# A minibinder against the molybdopterin synthase sulfur carrier subunit

A tyrosine stood out on one strand of the target, the molybdopterin synthase sulfur carrier subunit, offering both a ring to pack against and a hydroxyl for hydrogen bonding. The binder was an 82-residue protein with three helices. All structures and outcomes here were computed from predicted interfaces, not measured.

Target sequence: MNTTLNDITVRIPTPLRGLTQNKEVVYVSGKTIKELLLNLETQCPGILNRICNEKGEIRRFVNVYLNGEDIRFLNGLDTPLQQRDEVSIVPAIAGG

Starting binder: SNMEGLTESQKEKLLYLRKKLENVRKSLEIADRMAEEDPSGARWLRDALIRRFVRIVTEMRENGLPPEEFIESFEEYLRRVQ

Co-folded model of the target and the binder:
Amino acid sequence: MNTTLNDITVRIPTPLRGLTQNKEVVYVSGKTIKELLLNLETQCPGILNRICNEKGEIRRFVNVYLNGEDIRFLNGLDTPLQQRDEVSIVPAIAGG
Amino acid sequence: SNMEGLTESQKEKLLYLRKKLENVRKSLEIADRMAEEDPSGARWLRDALIRRFVRIVTEMRENGLPPEEFIESFEEYLRRVQ
């Protein structure tokens, strides 16, 4: 068990579950959203390319929610995380 | 308008909190649209957004701001999605 004090609940949307062994939820460490996504990639190879573009920015048709709030209205990738935070990766239907 | 009688600090807070509520409403529409393809994800997002809505309304009340029109709109949403 690799659980740490910074493990974050990450909910994986249906189209990405092929990369998470069909798990709806994974637990990932990280002090910011950026760290979380990099650690998510280590745990689930290939998933970062589905979430971020080649510049490391979150894709326009993907939303990342922290406790129900879109991180674009927080600090984006620099948004800090706390123990027991919940993050959801959501494909956006009306992307920009 | 519900801005009559508010201090400048209260007016700034009201506009800020209204913007956050607008984002909650937009995100609820996303949850509704994903519900058939990802019902568990839609439920999770909706539950998180409901908690966020309650927190924002509580902050409005603690600052003497009038949340009633947003509460009525949100309750109509909840009745619609049942």

Each mutant was made from, and compared with, the parent sequence, meaning the best design so far. The starting binder could not be placed reliably on the target.

## The binder's three helices

The first mutant combined S27H in helix 1 with S40D and W44I in helix 2, none of whose original residues had dependable contacts. Predicted target engagement was reduced, and the changes were dropped. This mutant also lacked a settled position, so contacts could not explain the loss.

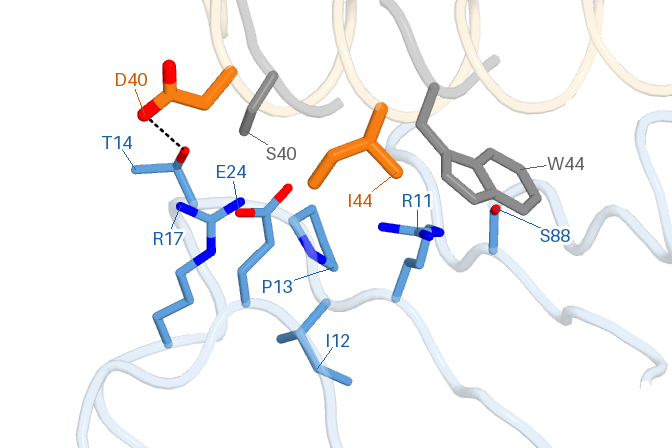
W44I and S40D near target R11, T14, R17 and E24, with old side chains gray, new ones orange and target residues blue. These views use one predicted model apiece and draw its polar contacts as dashes; the text goes by what most predictions agree on, which may be fewer bonds.

S27G and I30L in helix 1 came next, with L45I in helix 2, again without known contacts to start from. On this prediction, the trio made binding weaker, and it was discarded. Placement stayed uncertain. Glycine may have loosened the helix, but its effect was not isolated.

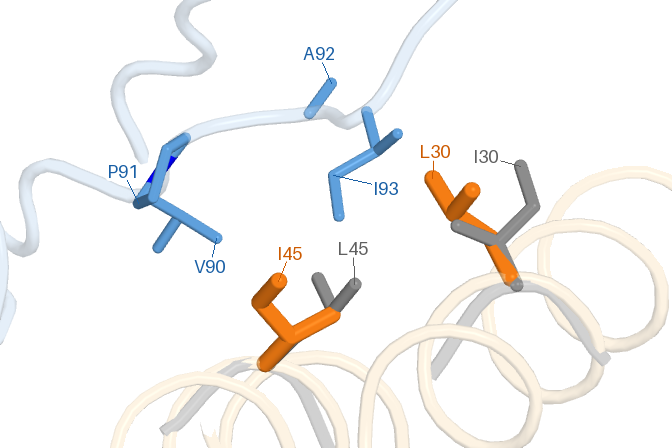
L45I and I30L near target V90, P91, A92 and I93, with the old binder laid onto the new pose.

E75K reversed the charge of a helix 3 glutamate with no established partner. It made little difference to modelled complex formation and was not kept. The lysine found no lasting contact with the target.

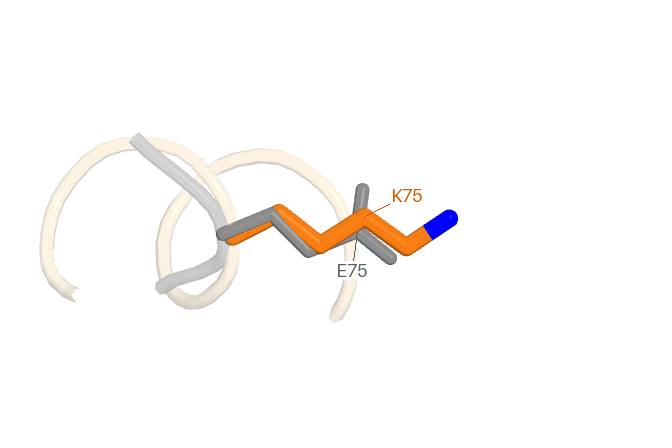
E75K, with no target residue close enough to draw.

## Helix 2 and the target's G68 loop

R52N replaced a long, positive helix 2 side chain, whose contacts were undefined, with a short neutral amide. The change raised predicted binding greatly, and this mutant became the parent sequence. The binder now had a defined position, with its N52 resting on target G68 and hydrogen bonding to that residue's backbone. Glycine leaves its backbone accessible, and a compact amide probably suited that close approach better than arginine.

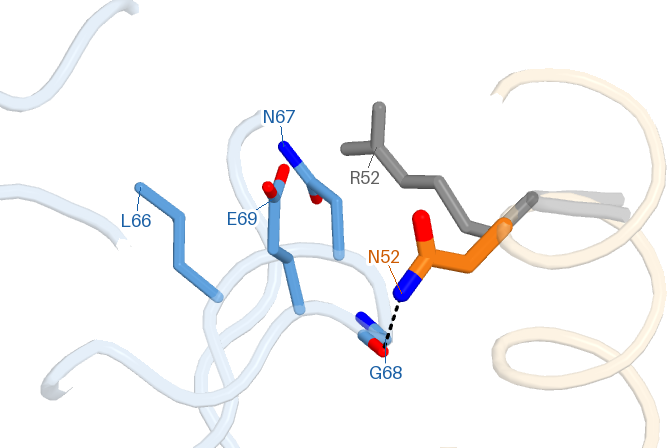
R52N beside target L66, N67, G68 and E69.

## Around the target's R17 and R11

D38Q altered a binder loop aspartate that formed a salt bridge with target R17 while lying near the like-charged target E24. The mutant's affinity was estimated to be far lower than that of the parent sequence, so D38 stayed. The binder no longer docked reliably, suggesting that the salt bridge outweighed any repulsion.

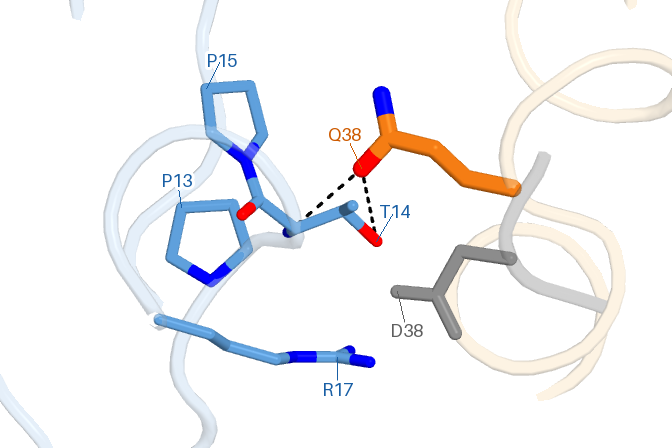
D38Q near target P13, T14, P15 and R17.

G41Y put a large ring in helix 2, where glycine had only grazed target R11. Predicted engagement was comparable to the parent sequence, and the change was left behind. The tyrosine lay against target R11, I12, P13 and V90 and hydrogen bonded to the backbone of target I89. Binder D38 and L49 also gained contacts, but binder L45 lost its packing on target V90, which may have offset the additions.

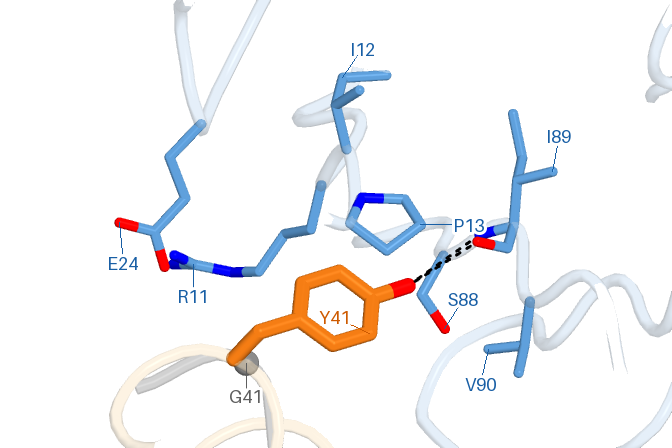
G41Y among target R11, I12, P13, I89 and V90.

## The target's aromatic residues and charged partners

K19S, K20Y and R55M removed three positive charges together. Both helix 1 lysines had leaned on target F73, with K20 also forming a salt bridge to target E69, while R55 in helix 2 had brushed target N67 and E69. Binding was predicted to be much weaker, and all three changes were rejected. No dependable placement remained. Losing the salt bridge was a plausible cause, though no single change could be blamed.

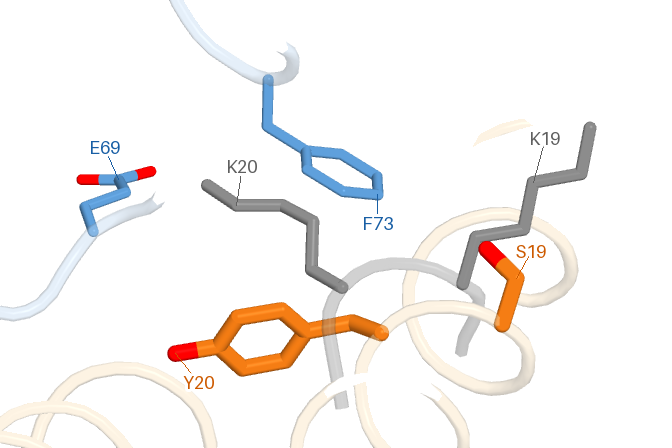
K20Y and K19S near target E69 and F73, with the mutant laid onto the earlier design's pose.

D38T returned to the binder loop residue paired with target R17. The consequence was a large loss in modelled complex formation, and the aspartate was retained. Like glutamine, threonine left the binder's position unresolved. Two neutral side chains of different sizes had fared alike, pointing to the negative charge as the likely requirement.

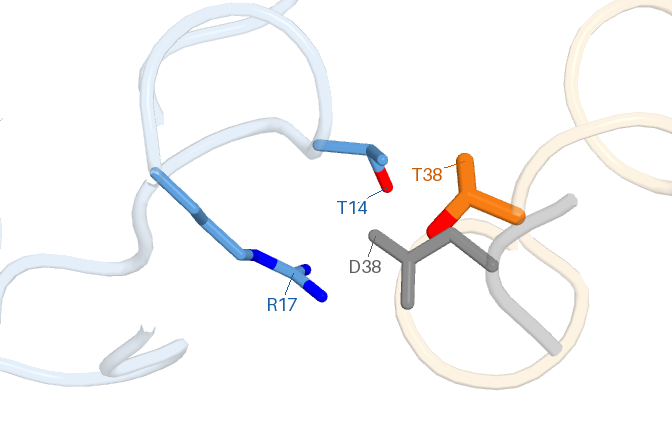
D38T beside target T14 and R17.

S27F enlarged a helix 1 serine that sat against target Y65 and hydrogen bonded to it. Here the change sharply lowered predicted binding, and it was set aside. The complex lost its defined arrangement, probably because phenylalanine could neither supply the hydrogen bond nor fit the serine's space.

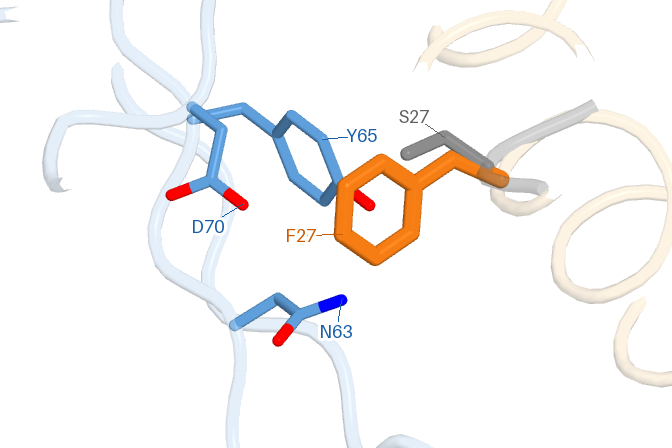
S27F near target N63, Y65 and D70, with the mutant laid onto the earlier design's pose.

## Along helix 2

W44R was paired with the reversal N52R. Binder W44 had packed against target R11 and E86 and hydrogen bonded to the latter, while binder N52 had held the backbone of target G68. Estimated affinity fell far below that of the parent sequence, which was kept.

Both arginines formed salt bridges, R44 with target E86 and R52 with target E69. However, R44 also pressed against the positive target R11, the backbone hydrogen bond disappeared, and binder L45 came off target V90. The new charge pairs apparently could not cover those costs.

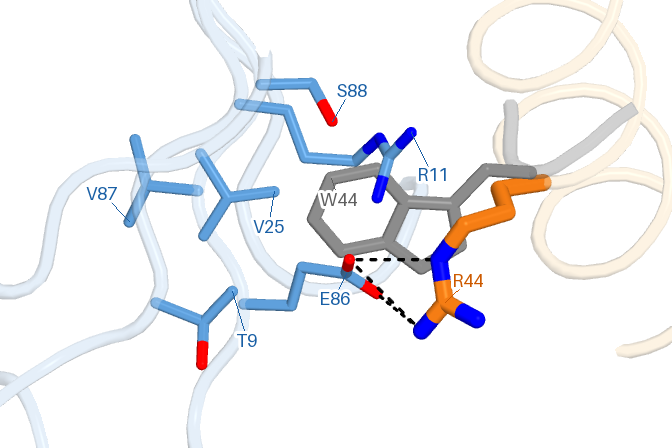
W44R near target R11, E86 and S88.

## Helix 1 and the target's F73

Y16F and K19A in helix 1 arrived with V81T in helix 3. Binder Y16 and K19 had both touched target F73, the tyrosine also hydrogen bonding to its backbone, whereas V81 had no regular partner. Predicted engagement improved, and all three changes entered the parent sequence.

F16 and A19 still met target F73, so neither the hydroxyl nor the long lysine seemed necessary. Packing also appeared between binder K20 and target E69, and between binder L49 and target G68. A closer fit may have helped, but the credit could not be divided among the changes.

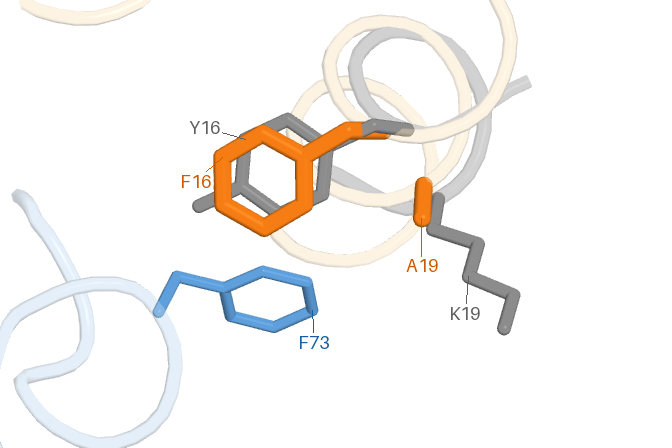
Y16F and K19A beside target F73.

## The target's V90 to A92 stretch and the interface's surroundings

S9E, I30L and S73R were tried together. Binder I30 in helix 1 had skimmed target N63, Y65, V90, P91 and A92, while S9 in helix 1 and S73 in helix 3 made no persistent contact. On this prediction, binding was about the same, and the parent sequence stood. Leucine settled against target V90 and A92, and the other two positions remained unengaged.

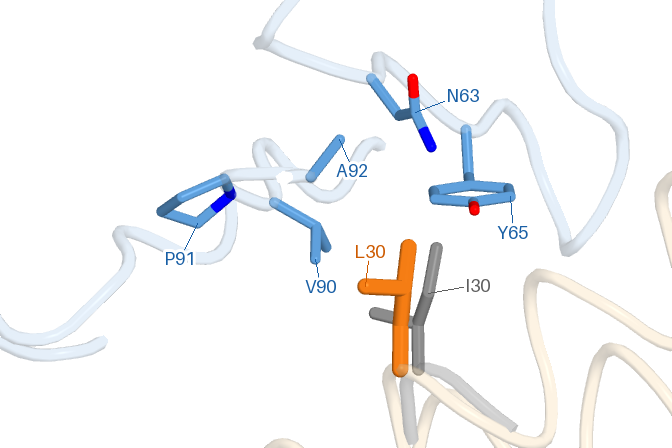
I30L from the triple mutant, near target Y65, V90, P91 and A92.

I30L was then made alone, replacing the same lightly touching isoleucine. Modelled complex formation showed no real difference, and the change was not adopted. Leucine packed against target A92, but binder L49 lost its packing on target Y65 and G68, as did binder K20 on target E69. The two hydrophobic isomers seemed about equally acceptable.

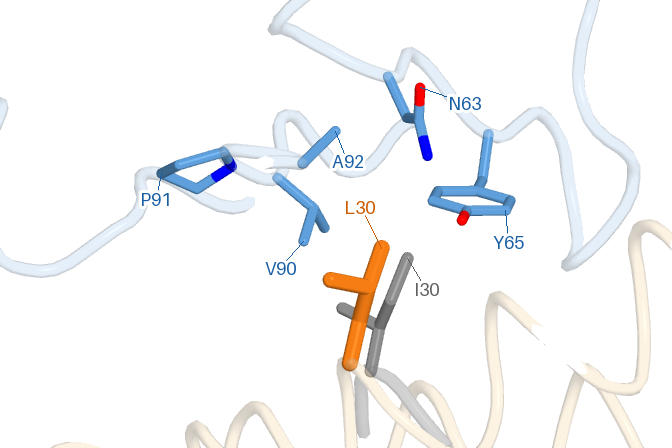
I30L alone, near target Y65, V90, P91 and A92.

I30D introduced a negative charge where isoleucine had skirted that largely nonpolar patch. Predicted binding deteriorated severely, so I30 remained. Aspartate made only glancing contact with target N63, A92 and I93. Binder L49 came away from target G68, and binder R55 lost a hydrogen bond to the backbone of target N67. Shielding a charge from water without giving it a partner was the likely penalty.

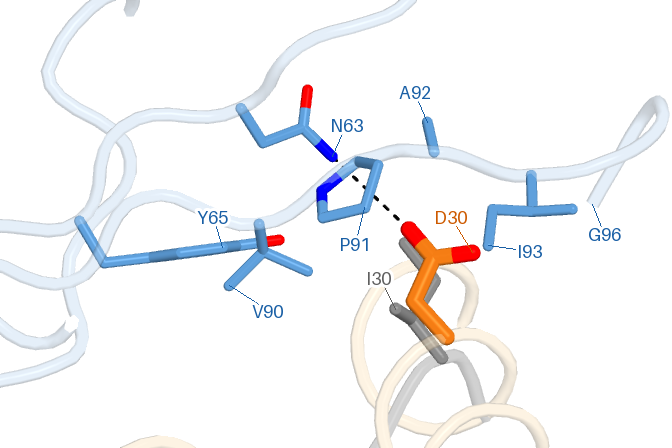
I30D near target N63, Y65, V90, A92 and I93.

S73R, on its own, lengthened a helix 3 serine that had no stable contact with the target. Estimated affinity was close to that of the parent sequence, which went unchanged. The arginine found no partner either. Binder K20 and L49 lost their packing on target E69 and G68, respectively, suggesting that those contacts were not decisive.

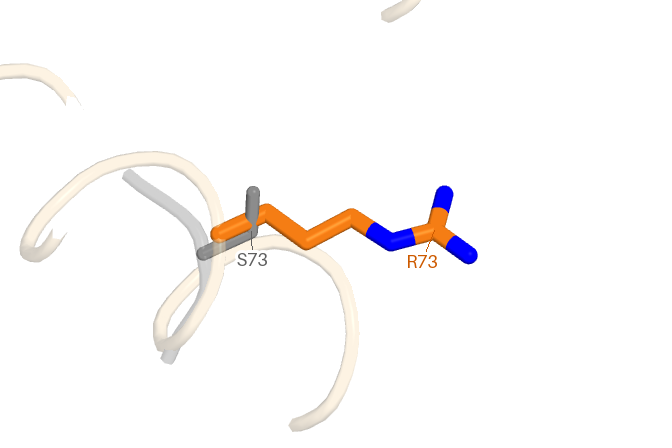
S73R, with the old binder laid onto the new pose and no target residue close enough to draw.

## The strand carrying the target's R11

L14Y in helix 1 accompanied W44S in helix 2. Binder L14 had no consistent contact, while W44 lay across target R11, E86 and S88 and hydrogen bonded to E86. Predicted engagement improved, and both changes were carried into the parent sequence.

S44 touched target R11 and hydrogen bonded to it, Y14 stayed out of contact, and binder K20 lost its packing on target E69. A small neutral hydroxyl plausibly suited the target arginine better than a bulky ring or another positive charge, although a contribution from L14Y could not be excluded.

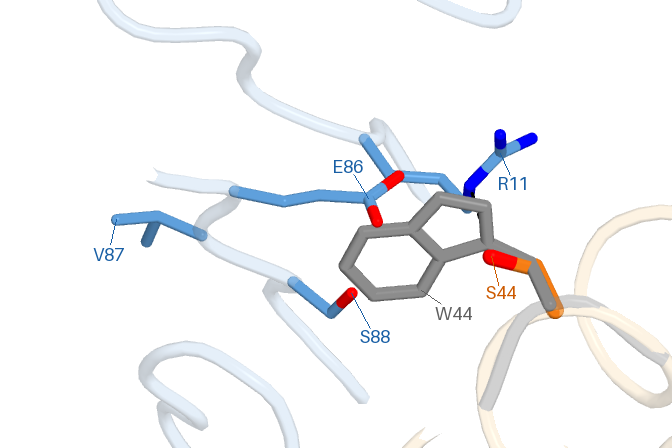
W44S near target R11, E86, V87 and S88.

## The whole interface

The best design carried L14Y, Y16F, K19A, W44S, R52N and V81T. It was predicted to bind far better than the start, with a confidently modelled interface.

Final binder: SNMEGLTESQKEKYLFLRAKLENVRKSLEIADRMAEEDPSGARSLRDALIRNFVRIVTEMRENGLPPEEFIESFEEYLRRTQ

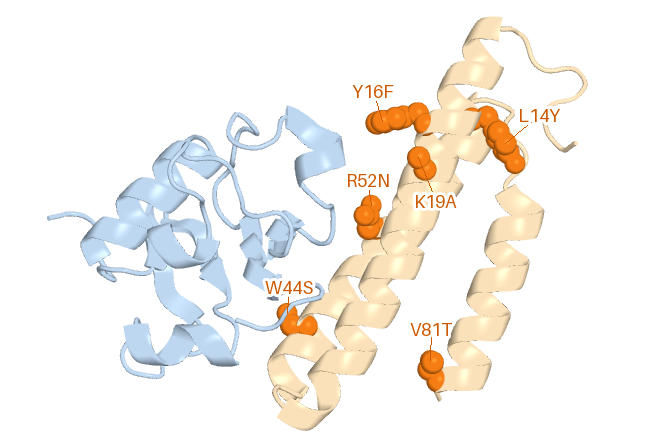
The final complex, with the target pale blue, the binder pale orange and side chains that differ from the start as orange spheres.

The predictions most clearly favored three short polar side chains on the binder: asparagine at 52 for the backbone of target G68, aspartate at 38 for target R17, and serine at 27 for target Y65. Position 30 did best with isoleucine or leucine beside target A92, while binder L45 and L49 supplied hydrophobic packing around target Y65. With less certainty, because the changes came in groups, the predictions favored binder F16, A19 and K20 around target F73, with K20 also pairing with target E69, and serine at 44 facing target R11.

The choices to avoid, on these predictions, were arginine at 52, a neutral residue at 38, a bulky ring at 27, a negative charge at 30 and, probably, a positive charge at 44.